# Reshaping a minibinder against NADH-quinone oxidoreductase subunit C

The starting design was a three-helix minibinder of 63 residues, modelled with its second and third helices against bacterial NADH-quinone oxidoreductase subunit C.

Target sequence: MSDTVLIDKVKTRFGAKVLESHDFRGDQTLTVEKSIIVELLEWLRDDPETDMCYLMDLTCVDYLDRKKERFEVVYHLFSLKFNHRIRIKCPVDEDDCEIDSVCPLFKSANWYEREVWDMYGVKFRNHPKLKRILLYEDFKGHPLRKDYPVNKRQPLIGPMN

Starting binder: MSLKEYIEEFRKLRERIEDWDDPLKILLTRLTGIVLAINDPEDKEEFFEEYKEMLEELKRKYG

On binder helix 2, Pro23, Leu24, Ile26 and Leu27 covered a hydrophobic patch around target Met56 and Phe78, while binder Arg30 paired with target Asp57 and Glu115. Further along, binder Ile34, Ile38 and Phe47 gathered around target Trp111. All structures and outcomes here were computed, not measured in an assay.

## Round 1: L24F

With L24F in the binder, predicted binding stayed about the same. Leu24 had rested on target Phe78, and phenylalanine also reached Tyr54 and Leu80. Losses elsewhere, including the salt bridge from binder Asp21 to target Arg85, may have offset that gain. Leucine stayed.

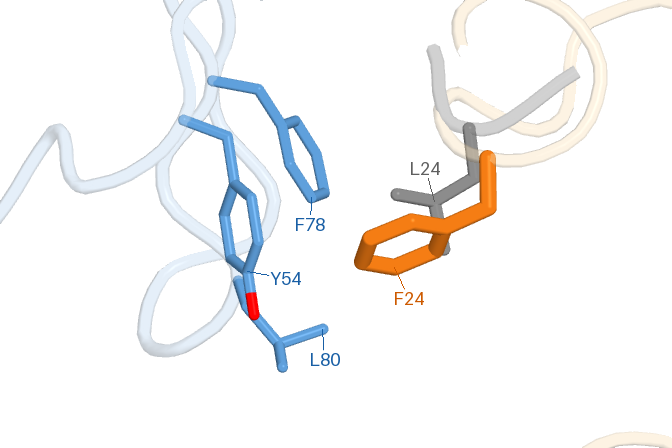
L24F beside target Tyr54, Phe78 and Leu80, with the old side chain gray, the new one orange and target residues blue. Only one of the repeated predictions is pictured each time, with dashes for its possible hydrogen bonds; the description keeps to bonds found in a majority of the models.

## Round 2: D21E+P23I

The D21E+P23I variant was predicted to perform worse than the starting design and was dropped. Binder Asp21, in a loop, had held target Arg85, while Pro23 lay against target Met56 and Phe78. The variant could not be placed reliably, and neither substitution could be blamed alone.

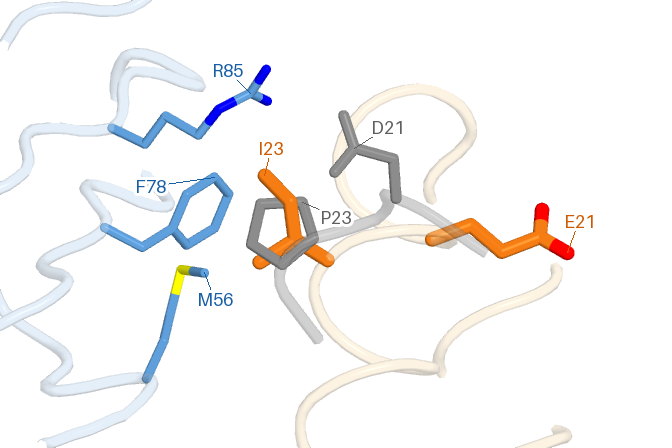
D21E+P23I near target Met56, Phe78 and Arg85.

## Round 3: N39F

The N39F variant was expected to bind more weakly than the starting design and was set aside. Binder Asn39, in a loop, had only grazed target Ile133 and Leu134. No dependable pose emerged, but a bulky ring may fit poorly where these loops meet.

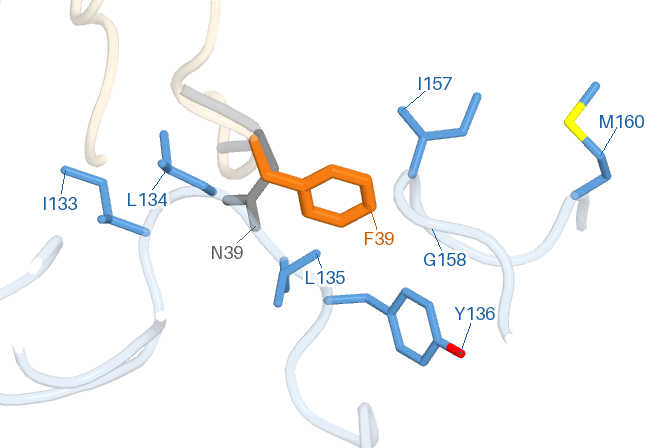
N39F beside target Ile133, Leu134, Leu135 and Tyr136.

## Round 4: L27M

The prediction was that L27M strengthened binding. Leu27, on binder helix 2, had touched target Met56, and methionine added Tyr54, suggesting that a longer, flexible side chain followed this patch better. Hydrogen bonds also appeared from binder Asn39 to the backbone of target Leu134 and from binder Lys61 to target Tyr54. This became the best design so far.

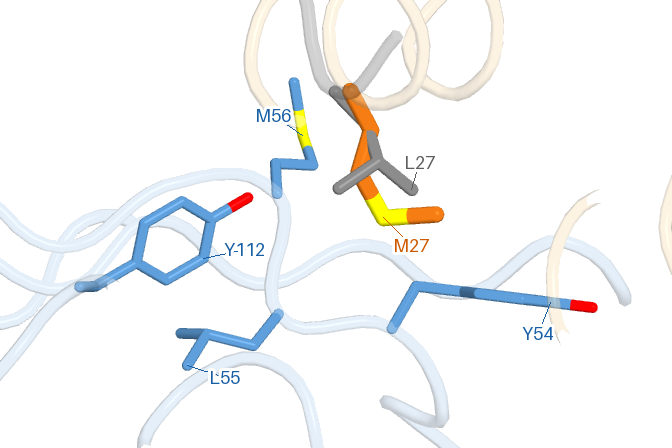
L27M among target Tyr54, Leu55, Met56 and Tyr112.

## Round 5: R30D+A37E

In the R30D+A37E variant, computed recognition of the target was far poorer than in the best design so far. Its placement was uncertain, but aspartate would presumably be repelled by target Asp57 and Glu115, the partners of binder Arg30. A37E also put charge where alanine had brushed target Ile133 and Leu134. Both were discarded.

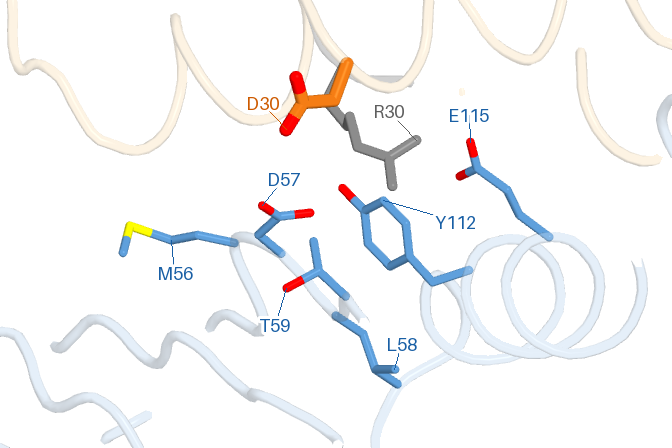
R30D near target Asp57, Tyr112 and Glu115.

## Round 6: F47S+E50R

With F47S+E50R, modelled binding fell sharply, and the pair was rejected. On binder helix 3, Phe47 had pressed against target Trp111 and Glu50 had hydrogen-bonded to it. Removing the ring, replacing the acceptor or both may have hurt, though no trustworthy pose showed how.

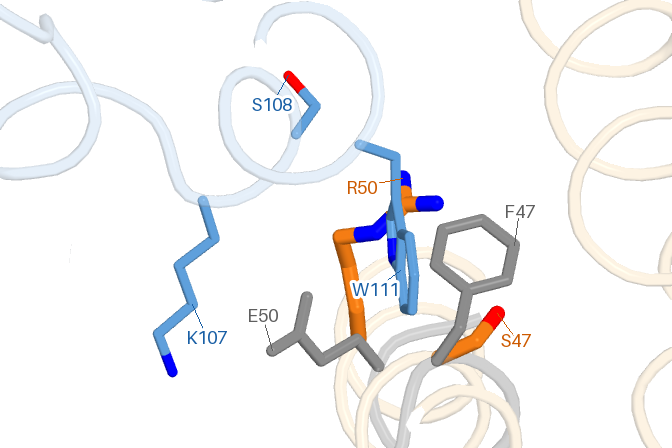
F47S+E50R near target Lys107, Ser108 and Trp111.

## Round 7: P23V

The P23V variant performed far worse in prediction than the best design so far. Binder Pro23 had nestled against target Met56, Phe78 and Arg85, whereas valine yielded no reliable arrangement. Since valine is also small and nonpolar, proline's ring shape or backbone rigidity probably mattered. Proline stayed.

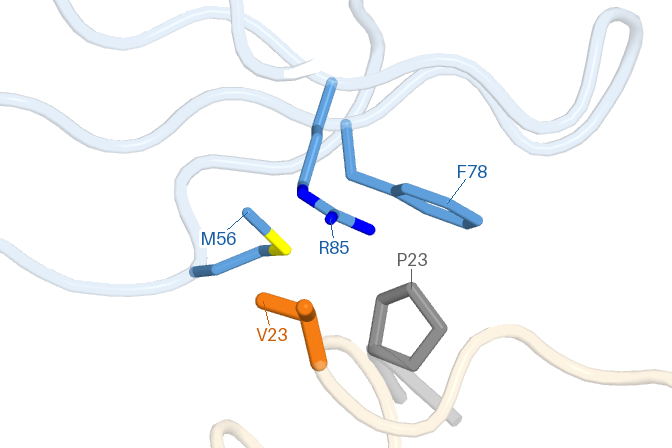
P23V beside target Met56, Phe78 and Arg85.

## Round 8: P23E+P41N

The P23E+P41N variant was expected to bind much more weakly than the best design so far and was dropped. Binder Pro41 had made no lasting target contact, while P23E put charge at a largely hydrophobic site. That could be costly, but the pose was unresolved and the two effects inseparable.

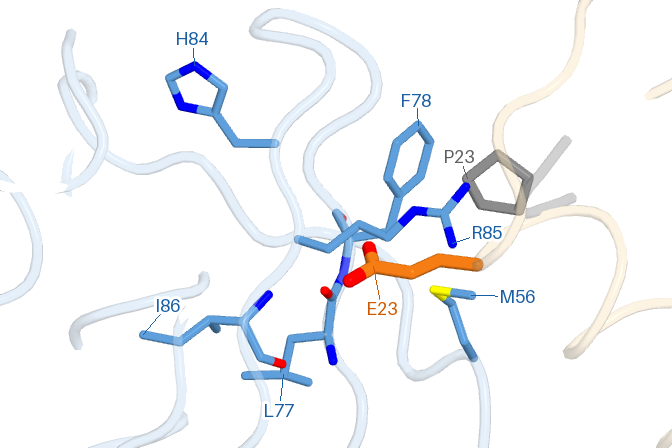
P23E, laid onto the earlier design's pose, near target Met56, Phe78 and Arg85.

## Round 9: R30E+D43S

The calculation suggested that R30E+D43S weakened binding. Binder Glu30 lost arginine's salt bridges and sat near target Asp57, a likely repulsion. Binder Ser43 traded aspartate's bridges to target Arg114 and Lys129 for a hydrogen bond to Arg114. Binder Glu42 picked up Lys129, apparently too little to compensate, and neither substitution was kept.

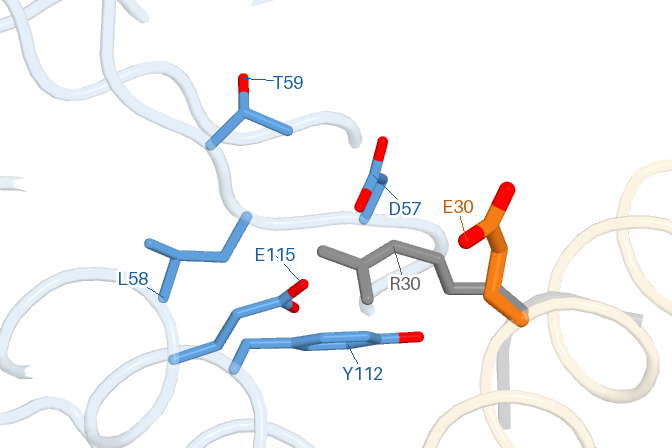
R30E beside target Asp57, Tyr112 and Glu115.

## Round 10: E50D+Y51F

In the E50D+Y51F variant, predicted recognition improved over the best design so far. The shorter binder Asp50 preserved the hydrogen bond to target Trp111, added one to Asn110 and touched Lys107. Binder Tyr51 had by now no steady contact, whereas Phe51 settled against target Lys107, Ser108 and Trp111. Helix 3 seemingly fitted more closely, and the substitutions were carried forward together.

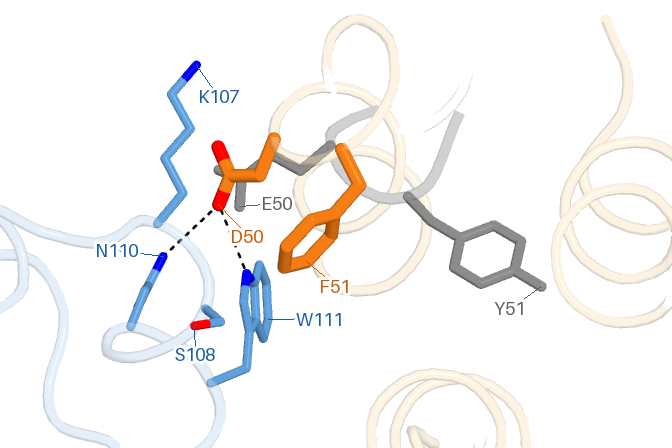
E50D+Y51F beside target Lys107, Ser108, Asn110 and Trp111.

## Round 11: E8D+R30H

With E8D+R30H, computed binding held roughly steady, so neither was adopted. Position 8, on binder helix 1, made no stable target contact either way. Binder His30 still touched target Tyr112 and replaced the salt bridges to Asp57 and Glu115 with hydrogen bonds, suggesting that a well-placed donor could serve these acids.

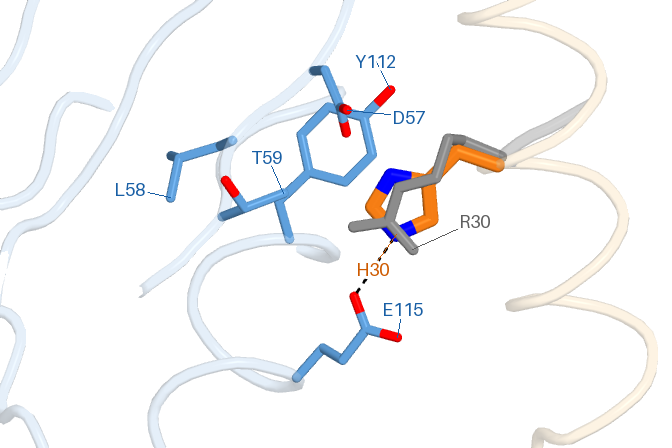
R30H among target Asp57, Tyr112 and Glu115.

## Round 12: L24F+E46R

The L24F+E46R variant was predicted to fare far worse than the best design so far and was discarded. Binder Phe24 kept target Phe78 but exchanged Tyr54 for Leu80. Binder Arg46 stayed against target Trp111 without glutamate's salt bridge to Lys129. The whole binder shifted, drawing its Phe51 off target Lys107 and Ser108. That rearrangement may explain more than either local change.

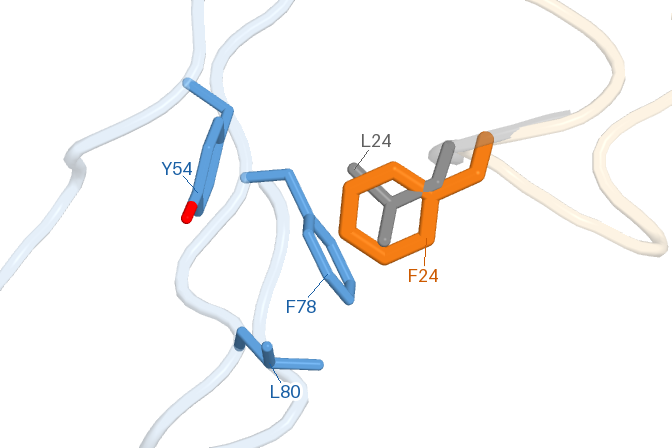
L24F near target Tyr54, Phe78 and Leu80.

## Round 13: R14I+L24F

The R14I+L24F variant was expected to bind more tightly than the best design so far, and replaced it. Binder Phe24 retained leucine's contacts with target Tyr54 and Phe78 and added Leu80, while binder Met27 moved from target Tyr54 to Leu55. Position 14, on binder helix 1, had no steady target contact before or after. Wider hydrophobic coverage plausibly helped, but L24F alone had been neutral in the starting design, so neither substitution earned sole credit.

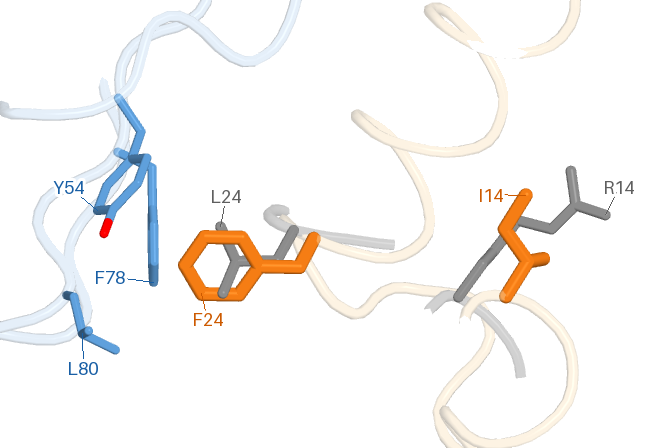
R14I+L24F with target Tyr54, Phe78 and Leu80.

## Round 14: P23W

The prediction was that P23W greatly weakened binding. Tryptophan kept target Met56 and Arg85 but traded Phe78 for His76. Despite new contacts on helix 3, binder Ile26 left target Met56, and binder Asp21 lost its backbone hydrogen bond to target Arg85. The large ring probably disturbed the fit that proline allowed, and it was rejected.

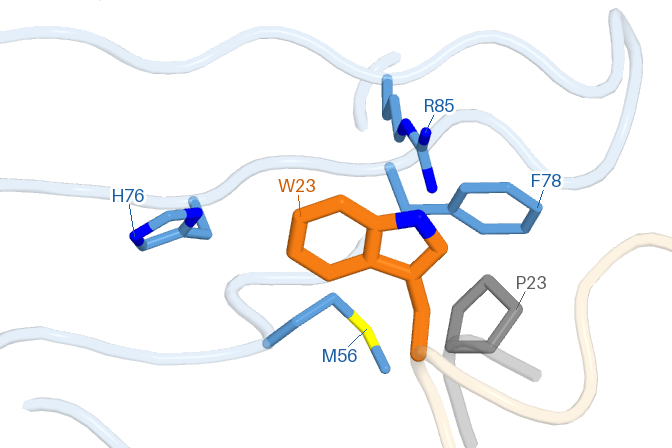
P23W among target Met56, His76, Phe78 and Arg85.

## Round 15: R30H+E46R

In the R30H+E46R variant, modelled recognition roughly equalled that of the best design so far, which was retained. Binder His30 again hydrogen-bonded to target Asp57 and Glu115. Binder Arg46 kept target Trp111 but gave up the bridge to Lys129, which paired with binder Asp40 instead, perhaps covering the loss.

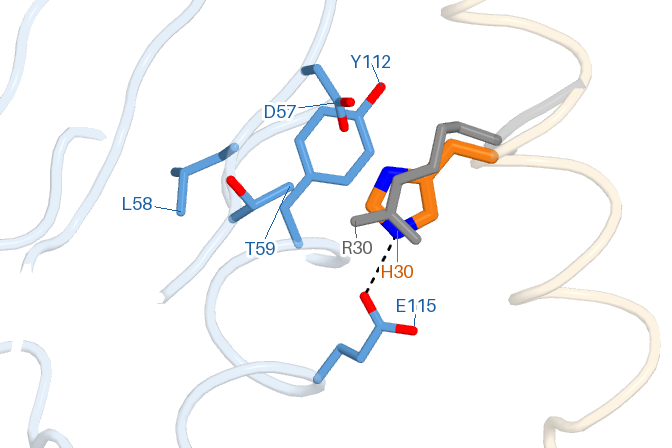
R30H beside target Asp57, Tyr112 and Glu115.

## Round 16: R30N+L31F

With R30N+L31F, predicted binding dropped steeply. Binder Asn30 hydrogen-bonded to the backbone of target Met56 and no longer engaged Asp57 or Glu115. Binder Phe31 lost the contact leucine had made with target Tyr112. Either loss could have mattered, and both substitutions were dropped.

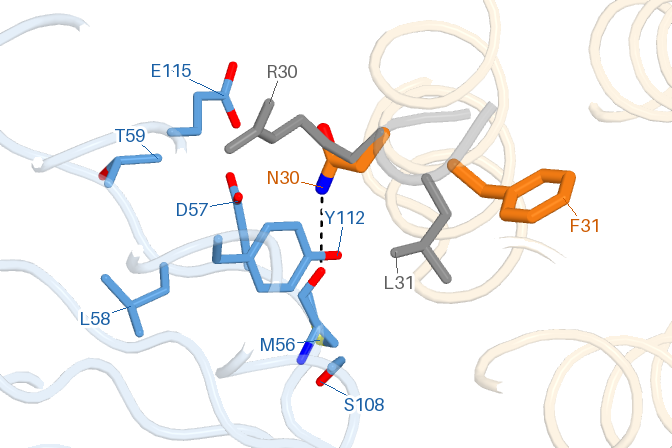
R30N+L31F near target Met56, Asp57, Tyr112 and Glu115.

## Round 17: S2T+K61R

The S2T+K61R variant was computed to perform on par with the best design so far and was not adopted. Binder position 2 never held the target steadily, and lysine and arginine at binder position 61 both merely skimmed target Leu80. Such conservative, peripheral changes probably had little to influence.

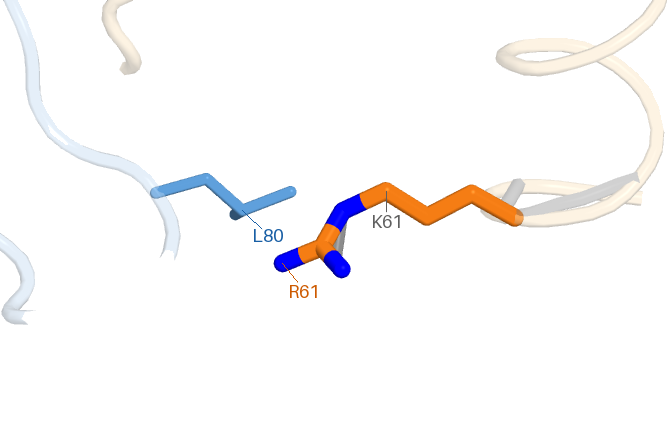
K61R near target Leu80.

## What the target wants from a binder

The best design overall carried R14I+L24F+L27M+E50D+Y51F. It was predicted to bind far better than the start, through a confidently modelled interface.

Final binder: MSLKEYIEEFRKLIERIEDWDDPFKIMLTRLTGIVLAINDPEDKEEFFEDFKEMLEELKRKYG

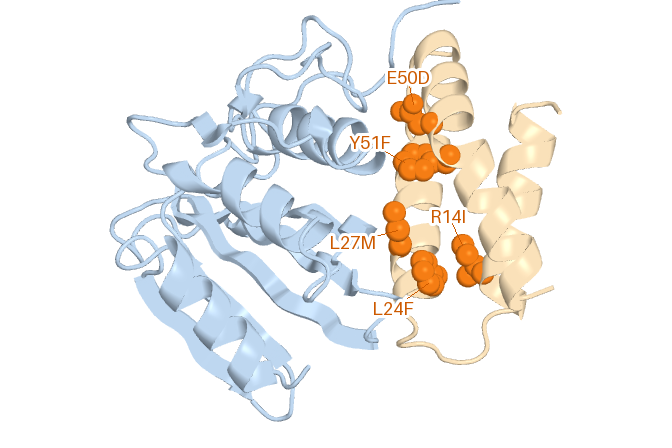
The final complex, with the target pale blue, the binder pale orange and side chains that differ from the start as orange spheres.

The predictions favored hydrophobic cover for the target patch around Met56 and Phe78: proline at binder position 23, methionine at 27 and, when paired with Ile14, phenylalanine at 24. Target Asp57 and Glu115 appeared to want a donor at binder position 30 that reached both, either arginine or histidine.

Around target Trp111, the favored binder kept nonpolar Ile34, Ile38 and Phe47 and combined a short acid at 50 with phenylalanine at 51. Its Asp21 and Asp43 met basic target residues, and its small, polar Asn39 bonded to target backbone. The acid at binder position 46 seemed replaceable in one setting.

The predictions argued most directly against replacing binder Pro23 or putting phenylalanine at 39. They also disfavored combinations that placed an acid or asparagine at binder position 30, or that stripped away Phe47 together with the acid at 50.